Designing an antibody Fv against a Nocardia immunity protein 35 domain

A tryptophan one residue from the C-terminus, among helices bearing leucines and aspartates, was the landmark of this site. The target was an immunity protein 35 domain-containing protein from Nocardia, possibly just one domain of it.

Target sequence: MWSEAADLELLMDRLAAAGVAMLLRVDVERFDAGRPHWTVLLSGPALYPDNTIRVDAHGLGTGITRGLQRLREHDGDWEWLDDWV

Starting Fv: VH: DVQLQESGPGLVKPSQSLSLTCSVTGYSKTIFLRYSWIRQFPGNKLEWMGYISSSGSTSFNPSLKSRFSITRDTSKNQFFLKLNSVTTEDTATYYCTRSAVFNPKKTFWGQGTSVTVSS VL: DIQLTQTTSSLSASLGDRVTISCRASQDVYDELNWYQQKPDGTVKLLIYYEDTLASGVPSRFTASGSGRDYSLAISNLEQEDIATYFCQQDRNHLITFGGGTKLEIK

Here is the predicted structure of the unmutated complex.
Amino acid sequence: MWSEAADLELLMDRLAAAGVAMLLRVDVERFDAGRPHWTVLLSGPALYPDNTIRVDAHGLGTGITRGLQRLREHDGDWEWLDDWV
Amino acid sequence: DVQLQESGPGLVKPSQSLSLTCSVTGYSKTIFLRYSWIRQFPGNKLEWMGYISSSGSTSFNPSLKSRFSITRDTSKNQFFLKLNSVTTEDTATYYCTRSAVFNPKKTFWGQGTSVTVSS
Amino acid sequence: DIQLTQTTSSLSASLGDRVTISCRASQDVYDELNWYQQKPDGTVKLLIYYEDTLASGVPSRFTASGSGRDYSLAISNLEQEDIATYFCQQDRNHLITFGGGTKLEIK
């Protein structure tokens, strides 16, 4: 819904400020196959050099929530994320 | 620690409007929030009525949207239910809740307030 | 909308038992199923979200599983504080619905 777009923008901007890029994607082939078709991909300098976080889910909310859970557990100082979200 | 408390009249006459307040207290830095009203009928059935987000966006149960409204007073950390043209079928315990949009484990419920619609 | 059916409305068990509460959806909810606990005094709290993830402060003796349309909540090593009514809840299609509840009593 458009009502949630402002929340998503704030989240993505805050992640970017922390060196994390967030990509949200619908995969048409997985959708057509009835598989988890939402991908949430976290990447960027804070996860460098070779770490990305990828979550495939049937729902965007599930994907984002699980992606952020994994980010919180990643090496680095992510305690602020627990306060923010 | 976040706490929610419902307040308002316990008895409302048919055809009148029901107005309830939810007061939110306690410290929280979470900014991606939804504030919801949920009611529980005699016999335990739960019904989601709607929410208002921290950005002011709303969503309503389609069965109620012509009668139900929800608003916030951010300066007082309160949000409000208004339900118009009540009947005895609106008799229920009304709960307010606060959920973190991206972190559902941070979901809090009020204690509930009983409302009877009767002549 | 998506109907959630909890066919067992009441359940009686002994301390230390393991109990399982079932919830069936009228269509796939794809892990967007949550579980709530309502104590006898009316207090409600979230137990499980997104099918199997424990909410804050929930003991590990609570577990959940399921997929598609069929979901269950299990409580191991049953304690007196577990006397409550348990509801499943879904948010798949932006219209939140609840199951009818399963009341757990300790005999």

Every structure and binding effect here was computed, not measured. Numbering runs sequentially along each chain. Binder residues are labelled heavy-chain or light-chain, and each step began from the best design so far, the parent.

Step 1. Heavy-chain Ile31Arg was paired with light-chain Arg92Leu. The isoleucine had rested on target Trp84 and shared a backbone hydrogen bond with it, while the arginine grazed target His58 and Gly59. The binder was now predicted to bind far less readily. No reliable pose emerged to explain why, and the parent stayed.

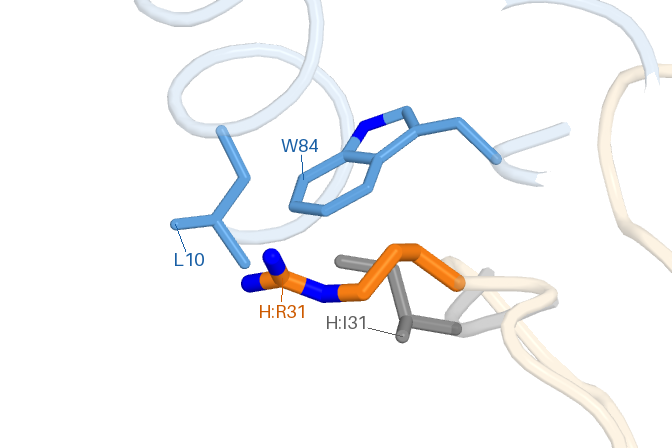
Heavy-chain Ile31Arg, laid onto the parent's pose near target Leu10 and Trp84, with the old side chain gray, the new one orange and target residues blue. Each close-up shows one of several predicted models, with close polar atoms joined by dashes; the discussion ignores those that don't recur across predictions.

Step 2. Heavy-chain Ile31Arg came with light-chain Tyr50Met. The isoleucine had lain on target Trp84, and the tyrosine on target Gly61, Thr62 and Thr65, its backbone hydrogen-bonding to Arg66. Predicted affinity stood above the parent's, and both swaps were kept. The arginine lay against target Asp7 and Trp84, and the methionine against Thr65 and Arg66. A flexible side chain may have suited that helix better than a ring, though neither swap was tested alone.

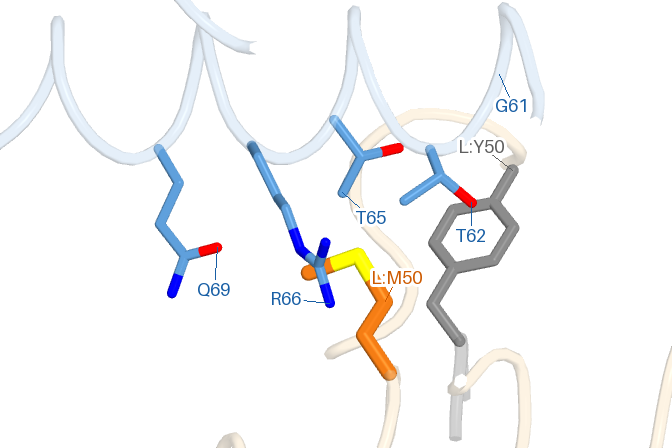
Light-chain Tyr50Met beside target Thr62, Thr65 and Arg66.

Step 3. Heavy-chain Tyr27Gln and Phe102Val replaced a tyrosine that brushed target Asp83 and a CDR-H3 phenylalanine seated against target Gly61, Ile64 and Val85. The modelled complex was far weaker than the parent's, and the pair was dropped. There was no trustworthy pose, but valine may have been too short to reach that nonpolar surface.

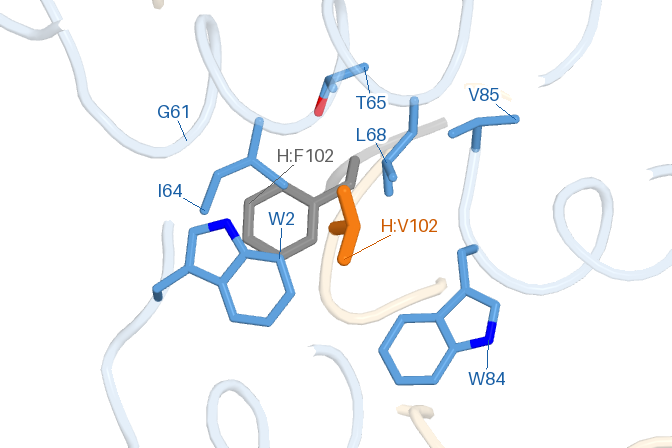
Heavy-chain Phe102Val among target Gly61, Ile64, Leu68 and Val85.

Step 4. Heavy-chain Arg34Tyr and Ser99Glu changed two residues with no lasting target contact. What they did was boost predicted binding, giving a new parent. The tyrosine leaned on target Met1 and hydrogen-bonded to the Trp2 backbone, while the glutamate found no partner. Heavy-chain Phe32 also traded target Leu8 for Leu10 and Trp84, and heavy-chain Phe102 reached target Leu11, so better seating of these rings may have contributed.

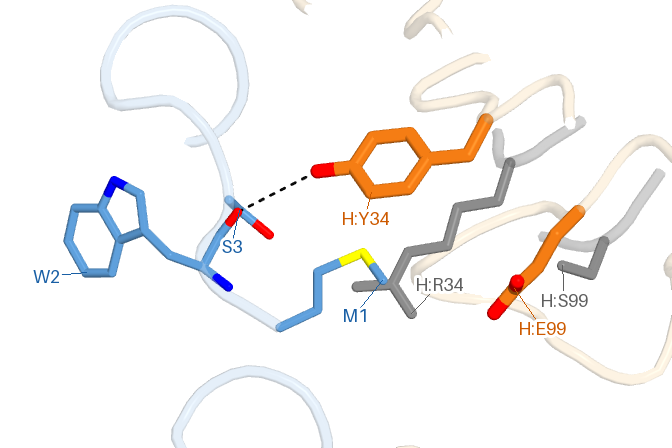
Heavy-chain Arg34Tyr and Ser99Glu, with target Met1, Trp2 and Ser3.

Step 5. Heavy-chain Tyr34Phe and Lys105Arg altered the tyrosine on target Met1 and Trp2, and a lysine salt-bridged to target Asp82 near the like-charged Arg72. The variant was expected to bind less readily and was set aside. The arginine kept the salt bridge, but the phenylalanine let go of the target's N-terminus, perhaps for lack of a hydroxyl.

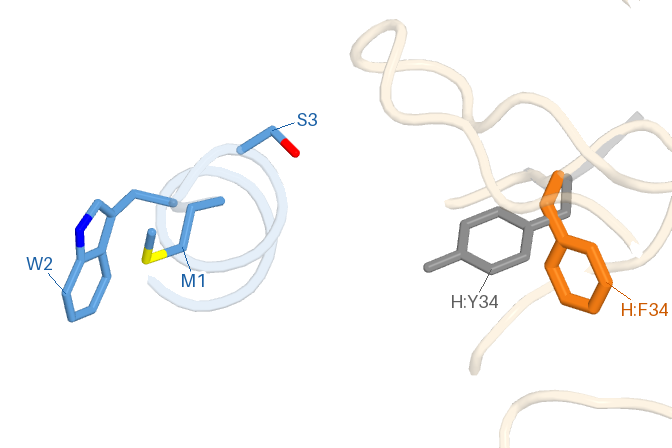
Heavy-chain Tyr34Phe, with target Met1, Trp2 and Ser3.

Step 6. Heavy-chain Phe102Tyr and Lys106Gln changed the ring on target Leu11 and Ile64, and a lysine that bonded to the target's Asp82 backbone and paired with Asp83. Computed affinity stood below that of the parent, which remained. The tyrosine kept the ring's contacts and added target Val85, while the glutamine kept the backbone bond but lost the salt bridge. The missing charge, or a hydroxyl in nonpolar surroundings, could have been the cost.

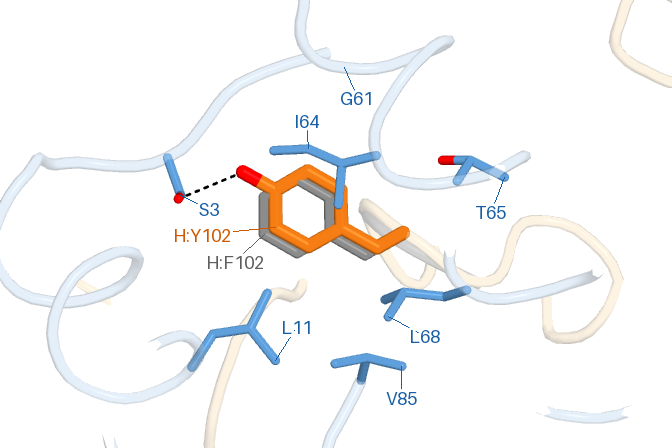
Heavy-chain Phe102Tyr among target Leu11, Ile64 and Val85.

Step 7. Heavy-chain Thr30Pro accompanied light-chain Met50Tyr. The threonine had hydrogen-bonded to the target's Asp83 backbone and touched Val85, and the methionine had covered target Thr62, Thr65 and Arg66. The complex was predicted to hold far less tightly, and neither swap was kept. Proline, lacking both a backbone NH and a hydroxyl, made no stable contact, and the tyrosine exchanged packing against target Arg66 for a hydrogen bond from its own backbone. Either change could have mattered.

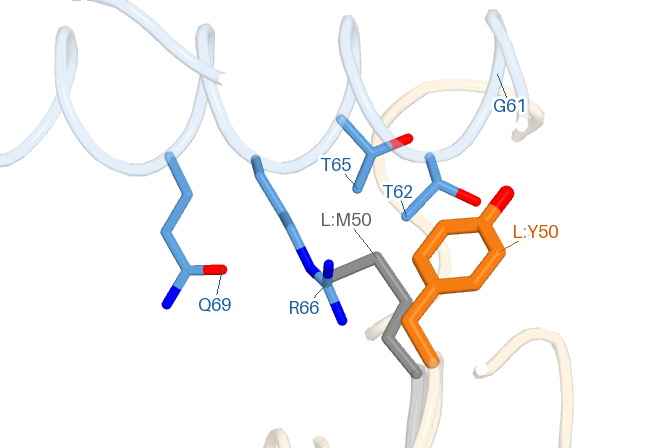
Light-chain Met50Tyr beside target Thr62, Thr65 and Arg66.

Step 8. Heavy-chain Asn103Arg and Lys106Trp both fell in CDR-H3. The asparagine had hydrogen-bonded to target Arg72 and Asp82 and touched Val85, and the lysine had held target Asp82 and Asp83. Their effect was to cut predicted binding sharply, so the parent stayed. With no dependable pose, repulsion from target Arg72 and the lost salt bridge were only plausible guesses.

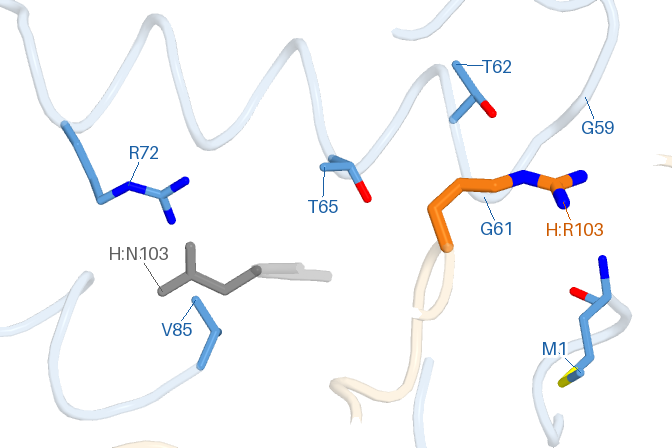
Heavy-chain Asn103Arg, laid onto the parent's pose, with target Thr65, Arg72 and Val85.

Step 9. Heavy-chain Lys105Arg came with light-chain Glu32Leu. The lysine had paired with target Asp82, and the glutamate had hydrogen-bonded to target Thr62. The binder was modelled as binding far less readily and was discarded. It had no convincing pose, though leucine's inability to make that side-chain hydrogen bond offered one possible reason.

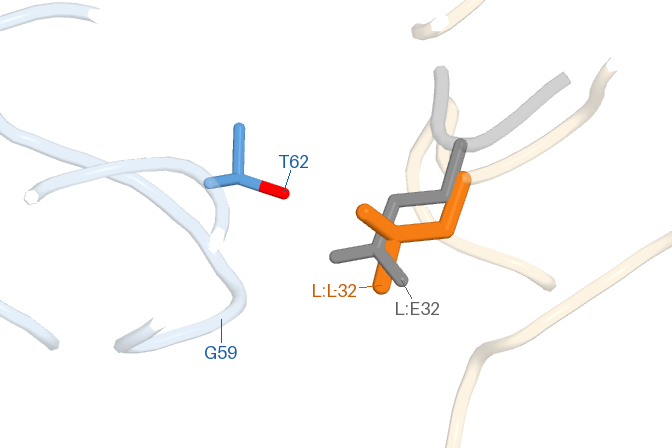
Light-chain Glu32Leu near target Gly59 and Thr62.

Step 10. The heavy chain took Tyr34Arg, Tyr35Asp, Ser55Ala and Ala100Asn. In that order, the old residues had contacted target Met1 and Trp2, touched nothing consistently, hydrogen-bonded to target Glu4, and skimmed target Val85. Predicted affinity rose above the parent's, and all four were carried forward. Only the asparagine engaged the target, hydrogen-bonding to the Val85 backbone, while heavy-chain Asn103 released target Asp82 and Val85. The new bond may have helped offset the losses, but the swaps could not be separated.

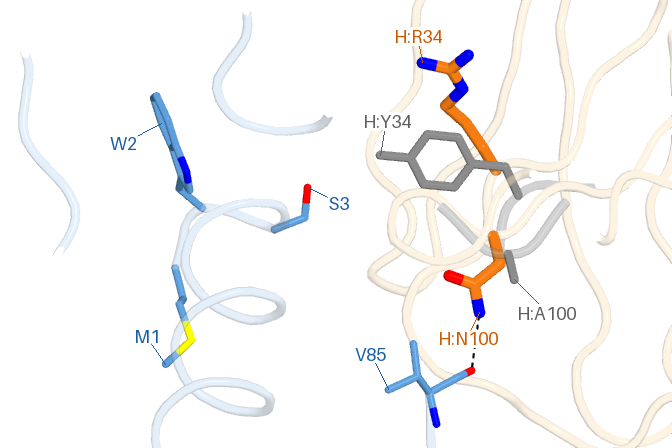
Heavy-chain Tyr34Arg and Ala100Asn, with target Met1, Trp2 and Val85.

Step 11. Heavy-chain Ser59Leu and light-chain Leu33Phe replaced residues without persistent target contacts. The modelled complex held about as tightly as the parent's, and the parent was retained. Neither larger side chain engaged the target, which probably explained the indifference.

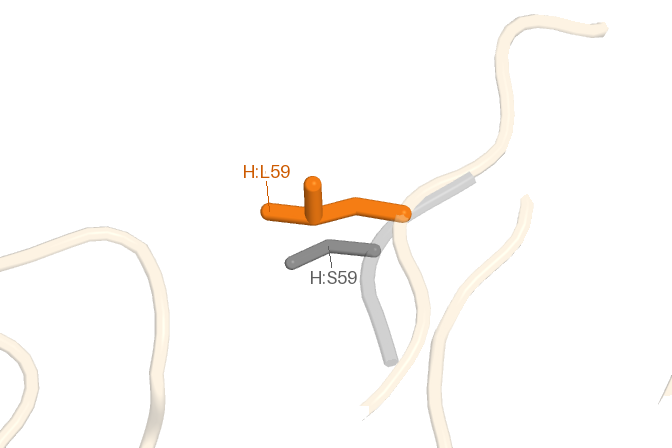
Heavy-chain Ser59Leu, with no target residue near enough to draw.

Step 12. Heavy-chain Thr30Pro was paired with light-chain Asp52Ser. In this parent, neither old residue held the target. The pair improved predicted binding and was adopted. Neither new residue made a lasting contact, so any explanation was indirect, but heavy-chain Lys106 gained hydrogen bonds to the backbone of target Asp83 and Val85. Unlike in step 7, proline had no threonine bonds to the target to break, which may have made it acceptable.

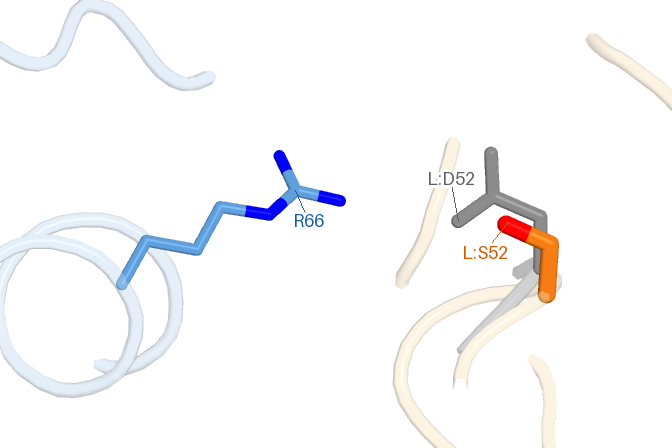
Light-chain Asp52Ser near target Arg66.

Step 13. Heavy-chain Phe32Ser came with light-chain Arg92Thr. The phenylalanine had nestled among target Asp7, Leu10, Leu11, Trp84 and Val85, and the arginine had lain on target His58 and bonded to its backbone. The variant was predicted to bind far less readily and was dropped. No credible pose remained, but serine presumably could not fill the hydrophobic space left by the ring, and losing the arginine may have added to the cost.

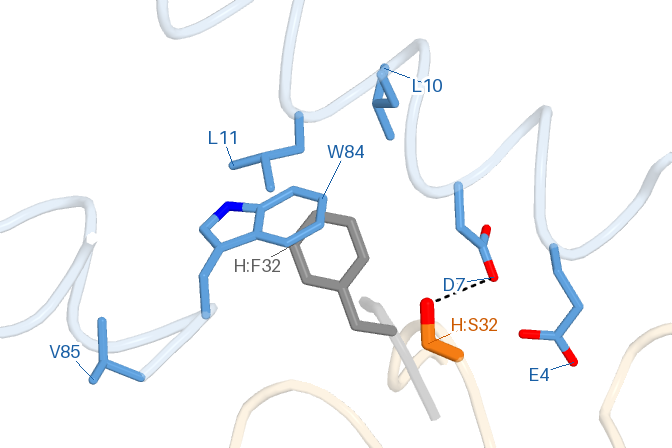
Heavy-chain Phe32Ser among target Asp7, Leu10, Leu11, Trp84 and Val85.

Step 14. Light-chain Met50Tyr and Arg92Leu changed the methionine on target Thr62, Thr65 and Arg66 and the arginine on target His58. Computed affinity fell far below that of the parent, which stayed. The tyrosine missed target Arg66, light-chain Asp31 lost its salt bridge to that residue, and the leucine only grazed target His58. These losses probably loosened the light chain's hold.

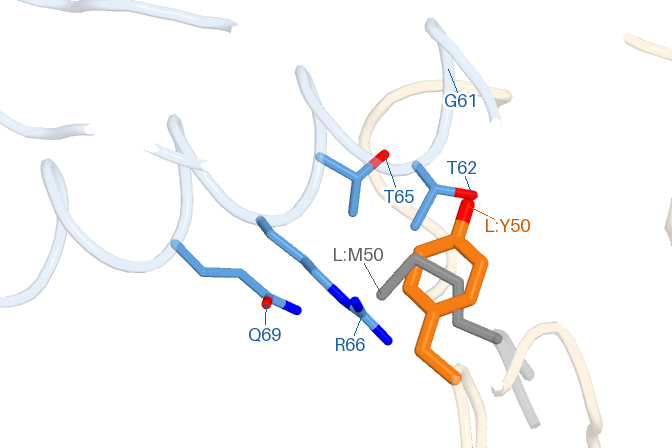
Light-chain Met50Tyr, with target Thr62, Thr65, Arg66 and Gln69.

Step 15. Heavy-chain Phe32Ile, Tyr51Phe and Ser54Gly joined light-chain Glu32Asp. The phenylalanine had filled the patch around target Trp84, the tyrosine had no regular partner, the serine brushed target Asp7, and the glutamate bonded to target Thr62. The complex was predicted to be far weaker, and the parent stood. The aspartate kept its bond, and the new phenylalanine and glycine made little or no contact. The isoleucine missed target Leu10 and Val85, and heavy-chain Arg31 and Lys106 lost bonds to the target's backbone, suggesting a poorer fit around the C-terminus.

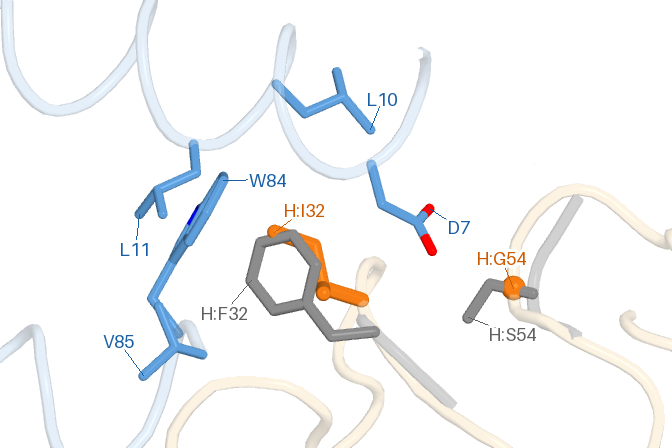
Heavy-chain Phe32Ile and Ser54Gly, with target Asp7, Leu10, Leu11, Trp84 and Val85.

The best design came from step 12 and was predicted to bind far better than the start, with a confidently modelled interface. It carried heavy-chain Thr30Pro, Ile31Arg, Tyr35Asp, Ser55Ala, Ser99Glu and Ala100Asn, and light-chain Tyr50Met and Asp52Ser.

Final Fv: VH: DVQLQESGPGLVKPSQSLSLTCSVTGYSKPRFLRDSWIRQFPGNKLEWMGYISSAGSTSFNPSLKSRFSITRDTSKNQFFLKLNSVTTEDTATYYCTRENVFNPKKTFWGQGTSVTVSS VL: DIQLTQTTSSLSASLGDRVTISCRASQDVYDELNWYQQKPDGTVKLLIYMESTLASGVPSRFTASGSGRDYSLAISNLEQEDIATYFCQQDRNHLITFGGGTKLEIK

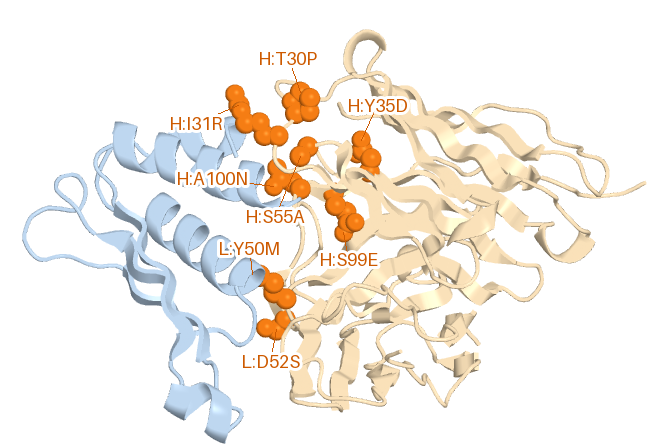
The final complex, with the target pale blue, the binder pale orange and side chains that differ from the start as orange spheres.

The predictions favored a hydrophobic center, with heavy-chain Phe32 against target Leu10, Leu11, Trp84 and Val85, and heavy-chain Phe102 against target Leu11, Ile64 and Leu68. Around it they favored hydrogen-bond donors for the target's C-terminal backbone, supplied by heavy-chain Arg31, Asn100 and Lys106. On the other flank, the preferred design set flexible light-chain Met50 along target Thr62, Thr65 and Arg66, acidic light-chain Asp31 and Glu32 toward target Arg66 and Thr62, and light-chain Arg92 on target His58. Because swaps always came in groups, each assignment remained an inference. With that caveat, the predictions argued against shrinking either phenylalanine, adding a hydroxyl to heavy-chain Phe102, restoring light-chain Tyr50, or removing the charge from heavy-chain Lys106, light-chain Glu32 or light-chain Arg92.